Designing a minibinder against 7,8-dihydroneopterin aldolase

The surface this binder covers takes in a short helix, parts of neighbouring strands and a long loop rich in proline and histidine. It belongs to 7,8-dihydroneopterin aldolase from Bacillales, an enzyme of folate synthesis.

Target sequence: MDKIFVEGMRFYGYHGAYRAENELGQRFNADVVLEMDTRNAASTDELEDTVNYALVYSLAQEIIEGDAVQLVETLANRLADRLLEVFPPVQGVTVKVTKPDPPIHGHYNAVAVEVSRERRRNEH

Starting binder, a helical protein of 93 residues: GFKELYLKNPSELEEQLKKVKGKEPFKEQLDELKEIAEEQDELSEDVIRYAAFVFLMIFQILEEKEEETEELEEAKENVKKIHKRLVKKIAQQ

Predicted starting complex, target first:
Amino acid sequence: MDKIFVEGMRFYGYHGAYRAENELGQRFNADVVLEMDTRNAASTDELEDTVNYALVYSLAQEIIEGDAVQLVETLANRLADRLLEVFPPVQGVTVKVTKPDPPIHGHYNAVAVEVSRERRRNEH
Amino acid sequence: GFKELYLKNPSELEEQLKKVKGKEPFKEQLDELKEIAEEQDELSEDVIRYAAFVFLMIFQILEEKEEETEELEEAKENVKKIHKRLVKKIAQQ
């Protein structure tokens, strides 16, 4: 399955379980991988036949810069669900949400959650 | 300085912050953070991480105080004011 990458999206949000996180906020990064067959878009050379990455960015922004939640897992799962909802040709998504500056001491590069989803078949 | 201590041993910096007392607690740290927020050059990743850690720790320490005095609320508002400047600086990079 071909992959479309929308990486390095940077946001500022107020998510977290600690009051300081909710009051001060922190940086959040999002990386998205969308799995779809790109051959039709390549044959038509039409923007309408592929994923609009500006819309991917807008969806990520809406969630990550929207109402605060406690868990990074919540952000990642919501974005993955929305991407599958908004882009019917996409068969799978991988979403990674990163806190580069978590309010914990230690020698870290970051704390992150990555989720993967595949489009479910409605089989009865 | 505080940044070098953070890079070497953030747990030690946290402990030093918890020991800060006085009428204007964290003045030195907040003055440094204000200078960072006003820096004309682009902030490095290490500086951003340092600033985020210090803001969160200072605010958390202030929130954990059981008393609710005018001085405490003023200190929290000052932290938020300086932090807002930093967020704007980072967003413009």
């Amino acid at each position: 399955m071909d992959k479309i990458f929308v990486e390095g999206m940077r946001f500022y949000g107020y998510h977290g379980a600690y009051r300081a996180e909710n009051e001060l906020g922190q940086r959040f990064n999002a990386d998205v991988v969308l799995e779809m067959d790109t051959r039709n878009a390549a044959s038509t050379d039409e923007l309408e036949d592929t994923v609009n990455y500006a819309l991917v960015y807008s969806l990520a922004q809406e969630i990550i810069e929207g109402d605060a939640v406690q868990l990074v897992e919540t952000l990642a799962n919501r974005l993955a669900d929305r991407l599958l909802e908004v882009f019917p040709p996409v068969q799978g998504v991988t979403v990674k949400v990163t806190k580069p500056d978590p309010p914990i001491h230690g020698h870290y590069n970051a704390v992150a959650v990555e989720v993967s989803r595949e489009r479910r078949r409605n089989e009865h | 300085g505080f940044k070098e201590l953070y890079l070497k041993n953030p747990s030690e910096l946290e402990e030093q912050l918890k020991k800060v007392k006085g009428k204007e607690p964290f003045k030195e740290q907040l003055d440094e953070l204000k200078e960072i927020a006003e820096e004309q050059d682009e902030l490095s990743e290490d500086v951003i991480r340092y600033a985020a850690f210090v803001f969160l720790m200072i605010f958390q320490i202030l929130e954990e105080k059981e008393e609710e005095t005018e001085e405490l609320e003023e200190a929290k508002e000052n932290v938020k004011k300086i932090h807002k400047r930093l967020v704007k600086k980072i967003a413009q990079q």

Every structure and effect described here comes from a computed model of the complex, and none is measured.

At the outset, binder helix 4 runs past target R19 to R27 and the loop from P100 to N109. Helix 2 meets target H105 and G106, while helix 5 meets target Y12, E23 and L24. Each variant is compared with the parent sequence, the best design up to that point.

1. For R49L, Q60N and K80E, the predicted direction of binding is downward. In the parent sequence, binder R49 hydrogen-bonds to the backbone of target P100, Y108 and N109, which a leucine side chain cannot do. Binder K80 pairs with target E23, so glutamate would put like charges together, while binder Q60 only grazes the surface. The variant cannot be placed reliably, so these explanations are inferences.

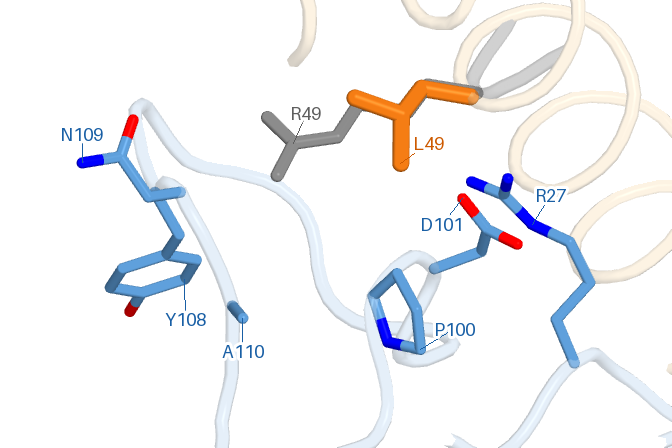
R49L is laid onto the parent's pose near target P100, Y108 and N109, with the old side chain gray, the new one orange and target residues blue. The close-ups each come from a single predicted structure, whose polar contacts are dashed; the description keeps to bonds found in a majority of the models.

2. Taken alone, the H83Q variant is predicted to bind about as tightly as the parent sequence. Glutamine in helix 5 keeps the histidine's hydrogen bond to target Y12 but loses its packing against target L24. The ring appears dispensable, and the parent is retained.

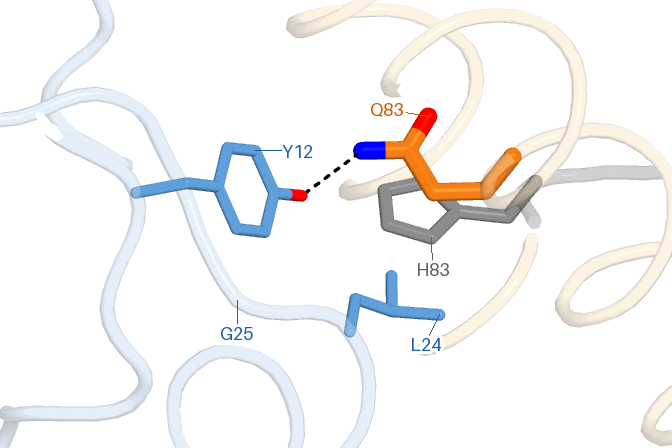
H83Q is shown beside target Y12, L24 and G25.

3. M57D, F59Y and H83L together weaken predicted binding. Binder F59 rests against target A20, E23 and L24, where tyrosine would add a hydroxyl needing a partner. Leucine at 83 cannot hydrogen-bond to target Y12, and aspartate at 57 brings charge near target P103. With no dependable model of the complex, the cause stays open.

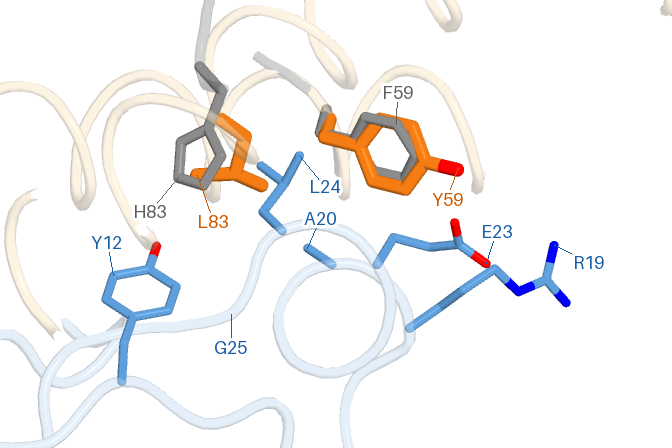
F59Y and H83L are laid onto the parent's pose near target Y12, A20, E23 and L24.

4. With L7A, E14R and K80R, the predicted direction is level. Binder R14 still lies against target H105 and adds a hydrogen bond, and binder R80 preserves the salt bridge to target E23. A7 gives up a marginal contact with target H107, and a few other loop contacts lapse. Gains and losses may cancel, and the parent stays.

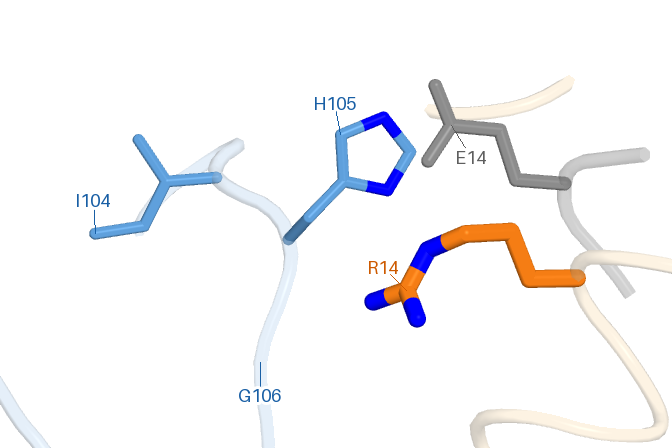
E14R is shown beside target I104, H105 and G106.

5. The variant with R49K and L56I may well bind more tightly than the parent sequence, by prediction. Binder K49 keeps backbone hydrogen bonds to target P100 and N109 and gains a salt bridge to target D101, although it sits near the positive target R27. Binder I56 packs against target P103, whereas leucine also reached A20, E21 and L24. The new charge pair is a plausible cause, but neither substitution is tested separately. Both are carried forward.

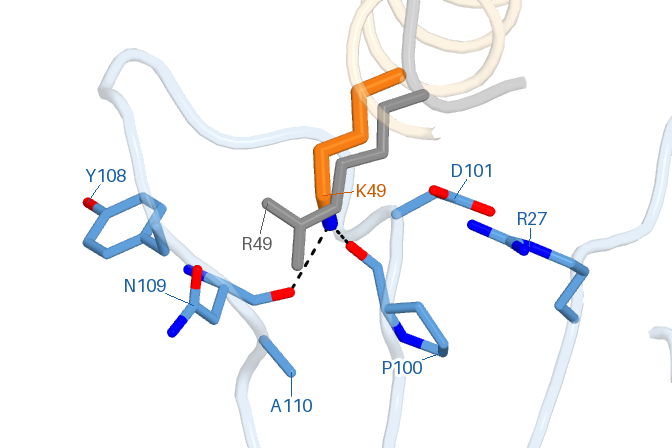
R49K is shown among target R27, P100, D101 and N109.

6. E63L improves predicted binding. Glutamate in helix 4 forms a salt bridge with target R19, whereas leucine lies against both R19 and A20. Exposed salt bridges often contribute little because they compete with water, so covering the arginine's hydrocarbon stem and the adjacent alanine is probably worth more. L63 joins the parent sequence.

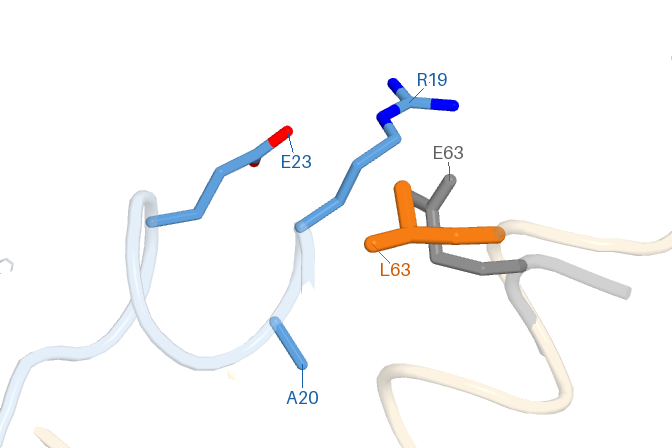
E63L is shown beside target R19, A20 and E23.

7. For E14Y, E45N and A52T, predicted binding moves upward. Binder Y14 trades a hydrogen bond to target H105 for packing against it. Binder N45 hydrogen-bonds to target R27 in place of a salt bridge, removing a negative charge near target D101, and binder T52 touches D101 as alanine did. Binder Y6 also engages target H107. The credit cannot be divided, and all three are kept.

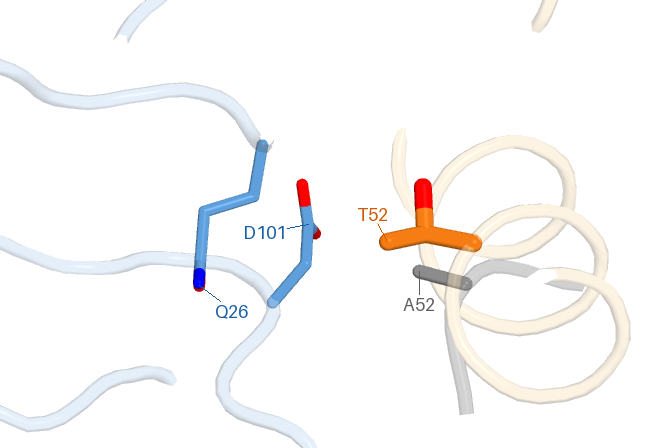
A52T is shown beside target Q26 and D101.

8. Taken together, P10L and H83Y are expected to bind far less tightly than the parent sequence. Binder P10 nestles against target H105, G106 and H107, but leucine finds no lasting contact, and binder Y6 and L7 let go of H107. Binder Y83 loses the hydrogen bond to target Y12 and bonds to the backbone of target G25 instead of L24. Either site could be responsible.

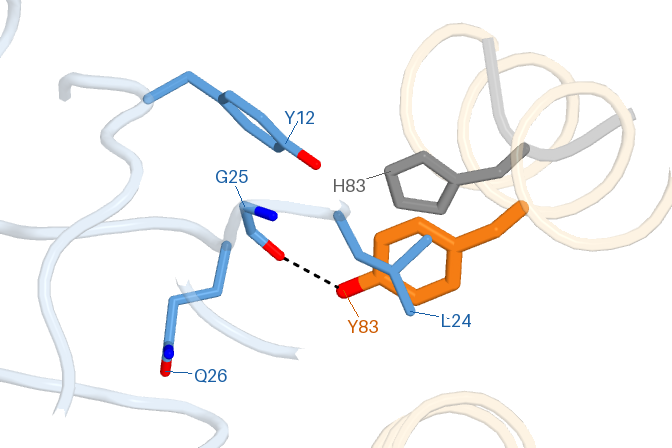
H83Y is shown among target Y12, L24, G25 and Q26.

9. P10V, F55H and L63S greatly weaken predicted binding. Valine at 10 also leaves the target loop, and binder Y6 and L7 again release target H107, suggesting that proline helps seat this part of the binder. Binder S63 only brushes target R19, giving up leucine's cover of R19 and A20. Position 55 remains at the fringe of target L24.

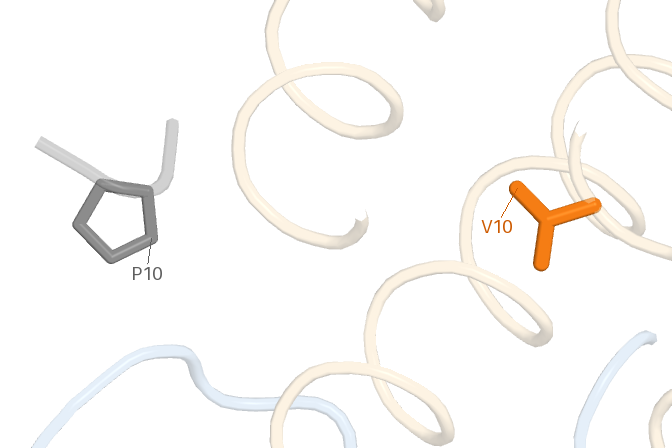
P10V is shown with the old binder laid onto the new pose, and no target residue is close enough to draw.

10. With A37L, F59M and H83Q, the predicted direction is upward. Flexible M59 keeps phenylalanine's contacts with target A20 and L24 but leaves E23. Binder Q83 preserves the hydrogen bonds to target Y12 and the L24 backbone, and position 37 has no stable target contact before or after. Binder L63 gains a backbone hydrogen bond to target R19, and binder I90 reaches target Y12. Since H83Q alone was neutral earlier, the gain may come from the other substitutions or the combination. All three are adopted.

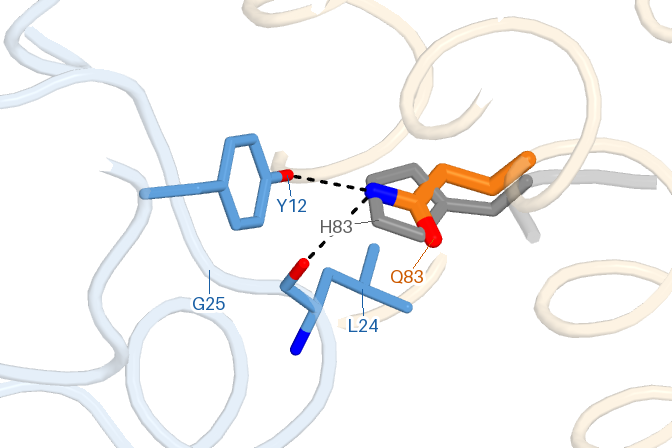
H83Q is shown next to target Y12, L24 and G25.

11. The variant with Y6D and F55W is predicted to bind much less tightly than the parent sequence. Binder Y6 lies against target H107 and hydrogen-bonds to it through the backbone, whereas aspartate makes no sustained contact. Binder P10 also slips from target G106. The larger W55 now meets target L24 more fully. A loosened hold on the loop is a likely cause, though tryptophan may contribute.

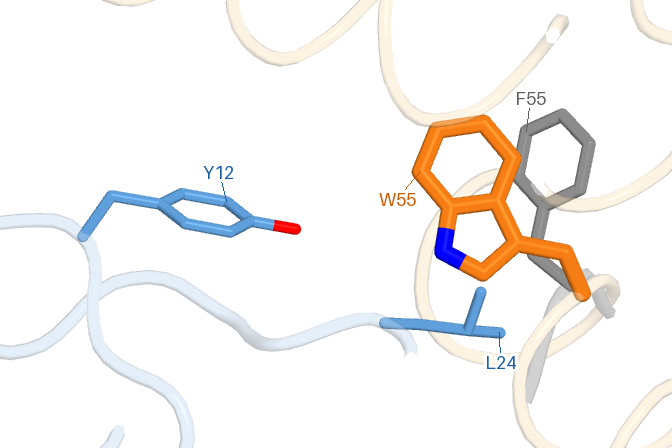
F55W is shown beside target Y12 and L24.

12. Q83Y sharply weakens predicted binding. Tyrosine still touches target L24, but exchanges glutamine's hydrogen bonds to target Y12 and the L24 backbone for one to the G25 backbone. Binder N45 and I48 also lose target R27. The long, rigid side chain probably fits poorly and shifts the binder, which could also account for much of the loss in variant 8.

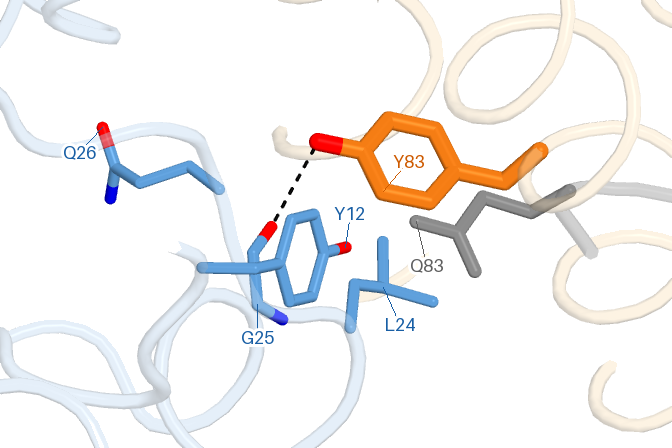
Q83Y is shown among target Y12, L24, G25 and Q26.

13. For L63E and Q83Y, the predicted direction is steeply downward. Binder E63 regains the salt bridge to target R19 but loses A20 and sits near the like-charged target E23. Binder Y83 again reaches the backbone of target G25, this time keeping the hydrogen bond to target Y12. Loss of that bond is therefore unlikely to be tyrosine's whole problem, although E63 complicates the comparison.

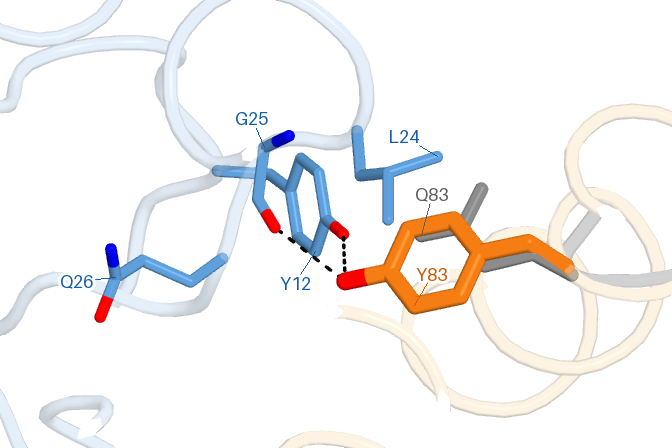
Q83Y is shown with target Y12, L24, G25 and Q26.

14. As a pair, F55Y and K80I may well bind less tightly than the parent sequence, according to the model. Binder Y55 settles against target L24 and hydrogen-bonds to target Y12, while binder Q83 switches from Y12 to the target's Y14. Binder I80 cannot form lysine's salt bridge to target E23 and only skims L24. Either the lost charge pair or competition for Y12 could explain the decline.

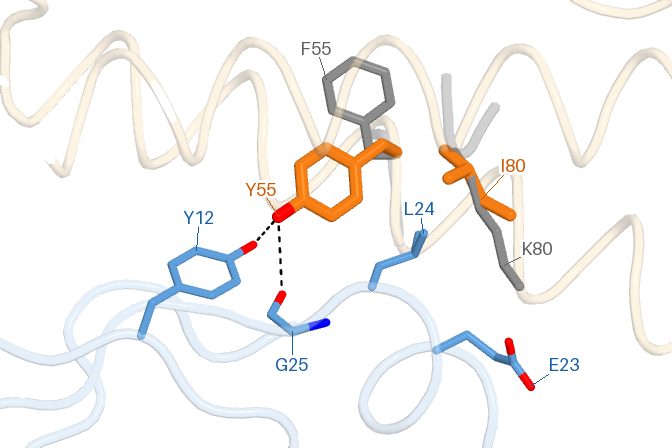
F55Y and K80I are shown near target Y12, E23 and L24.

15. I90F weakens predicted binding. Isoleucine near the end of helix 5 rests against target Y12 and R27, and phenylalanine keeps both while adding target F11. The contacts do not explain the loss, and they show that touching more residues need not help.

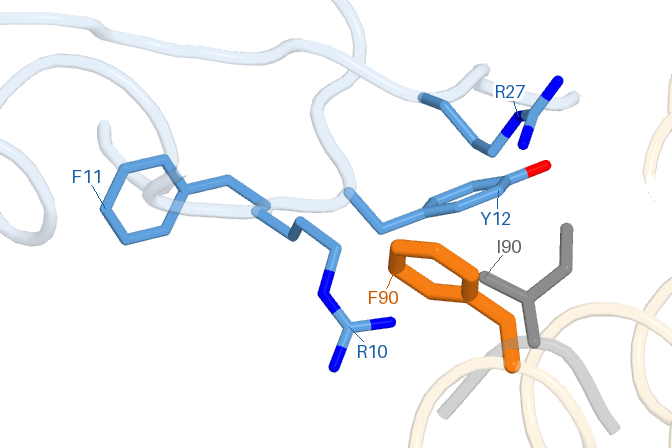
I90F is shown among target R10, F11, Y12 and R27.

16. With T52A and I56M, the predicted direction is flat. Binder A52 touches target D101 as threonine does. Binder M56 keeps target P103 and extends to A20 and E21, while binder K80 loses some packing against target E23. The wider reach brings no clear advantage, so the parent is retained.

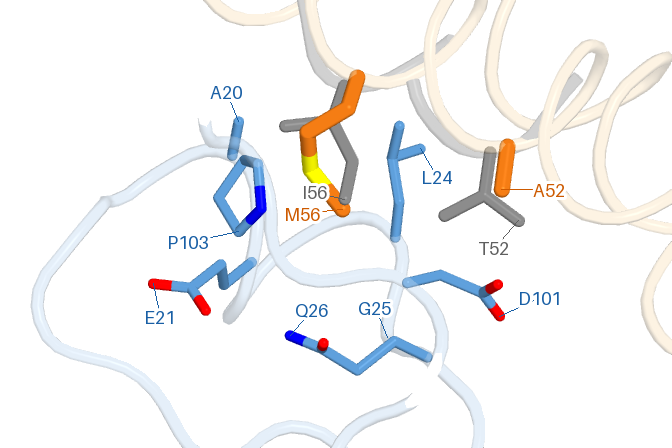
I56M and T52A are shown near target A20, E21, D101 and P103.

The best design is variant 10, which carries E14Y, A37L, E45N, R49K, A52T, L56I, F59M, E63L and H83Q. It is predicted to bind far better than the start, with a confidently modelled interface.

Final binder: GFKELYLKNPSELYEQLKKVKGKEPFKEQLDELKEILEEQDELSNDVIKYATFVFIMIMQILLEKEEETEELEEAKENVKKIQKRLVKKIAQQ

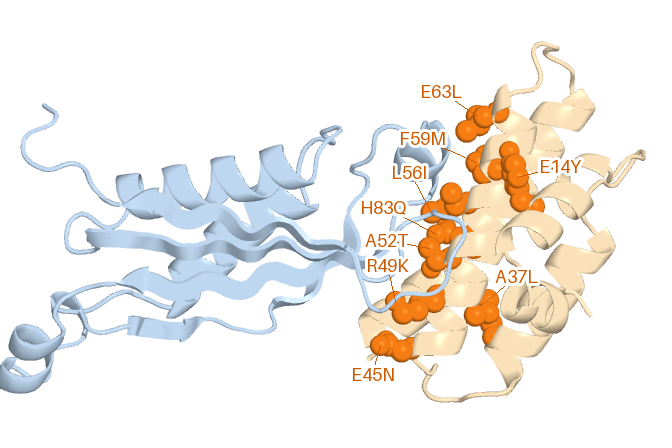
The final complex is shown with the target pale blue, the binder pale orange and side chains that differ from the start as orange spheres.

The predictions favor a binder that holds both the target's long loop and its short helix. On the loop, they favor tyrosine at binder position 6 and proline at 10 around target H107, with Y14 against target H105. Position 49 suits a positive hydrogen-bond donor, with lysine reaching both the backbone and target D101. Neutral N45 partners target R27, and a small residue at 52 and a nonpolar one at 56 cover target D101 and P103.

On the target's helix, the predictions favor nonpolar side chains at binder positions 59 and 63, most clearly leucine at 63, and a positive charge at 80 facing target E23. Beside target Y12, they favor glutamine or histidine at 83 and isoleucine at 90.

The clearest things to avoid are tyrosine at 83, phenylalanine at 90 and glutamate at 63. Replacing Y6, P10 or F55, or removing the positive charge at 49 or 80, also accompanies weaker predicted binding, though only in variants that carry other substitutions.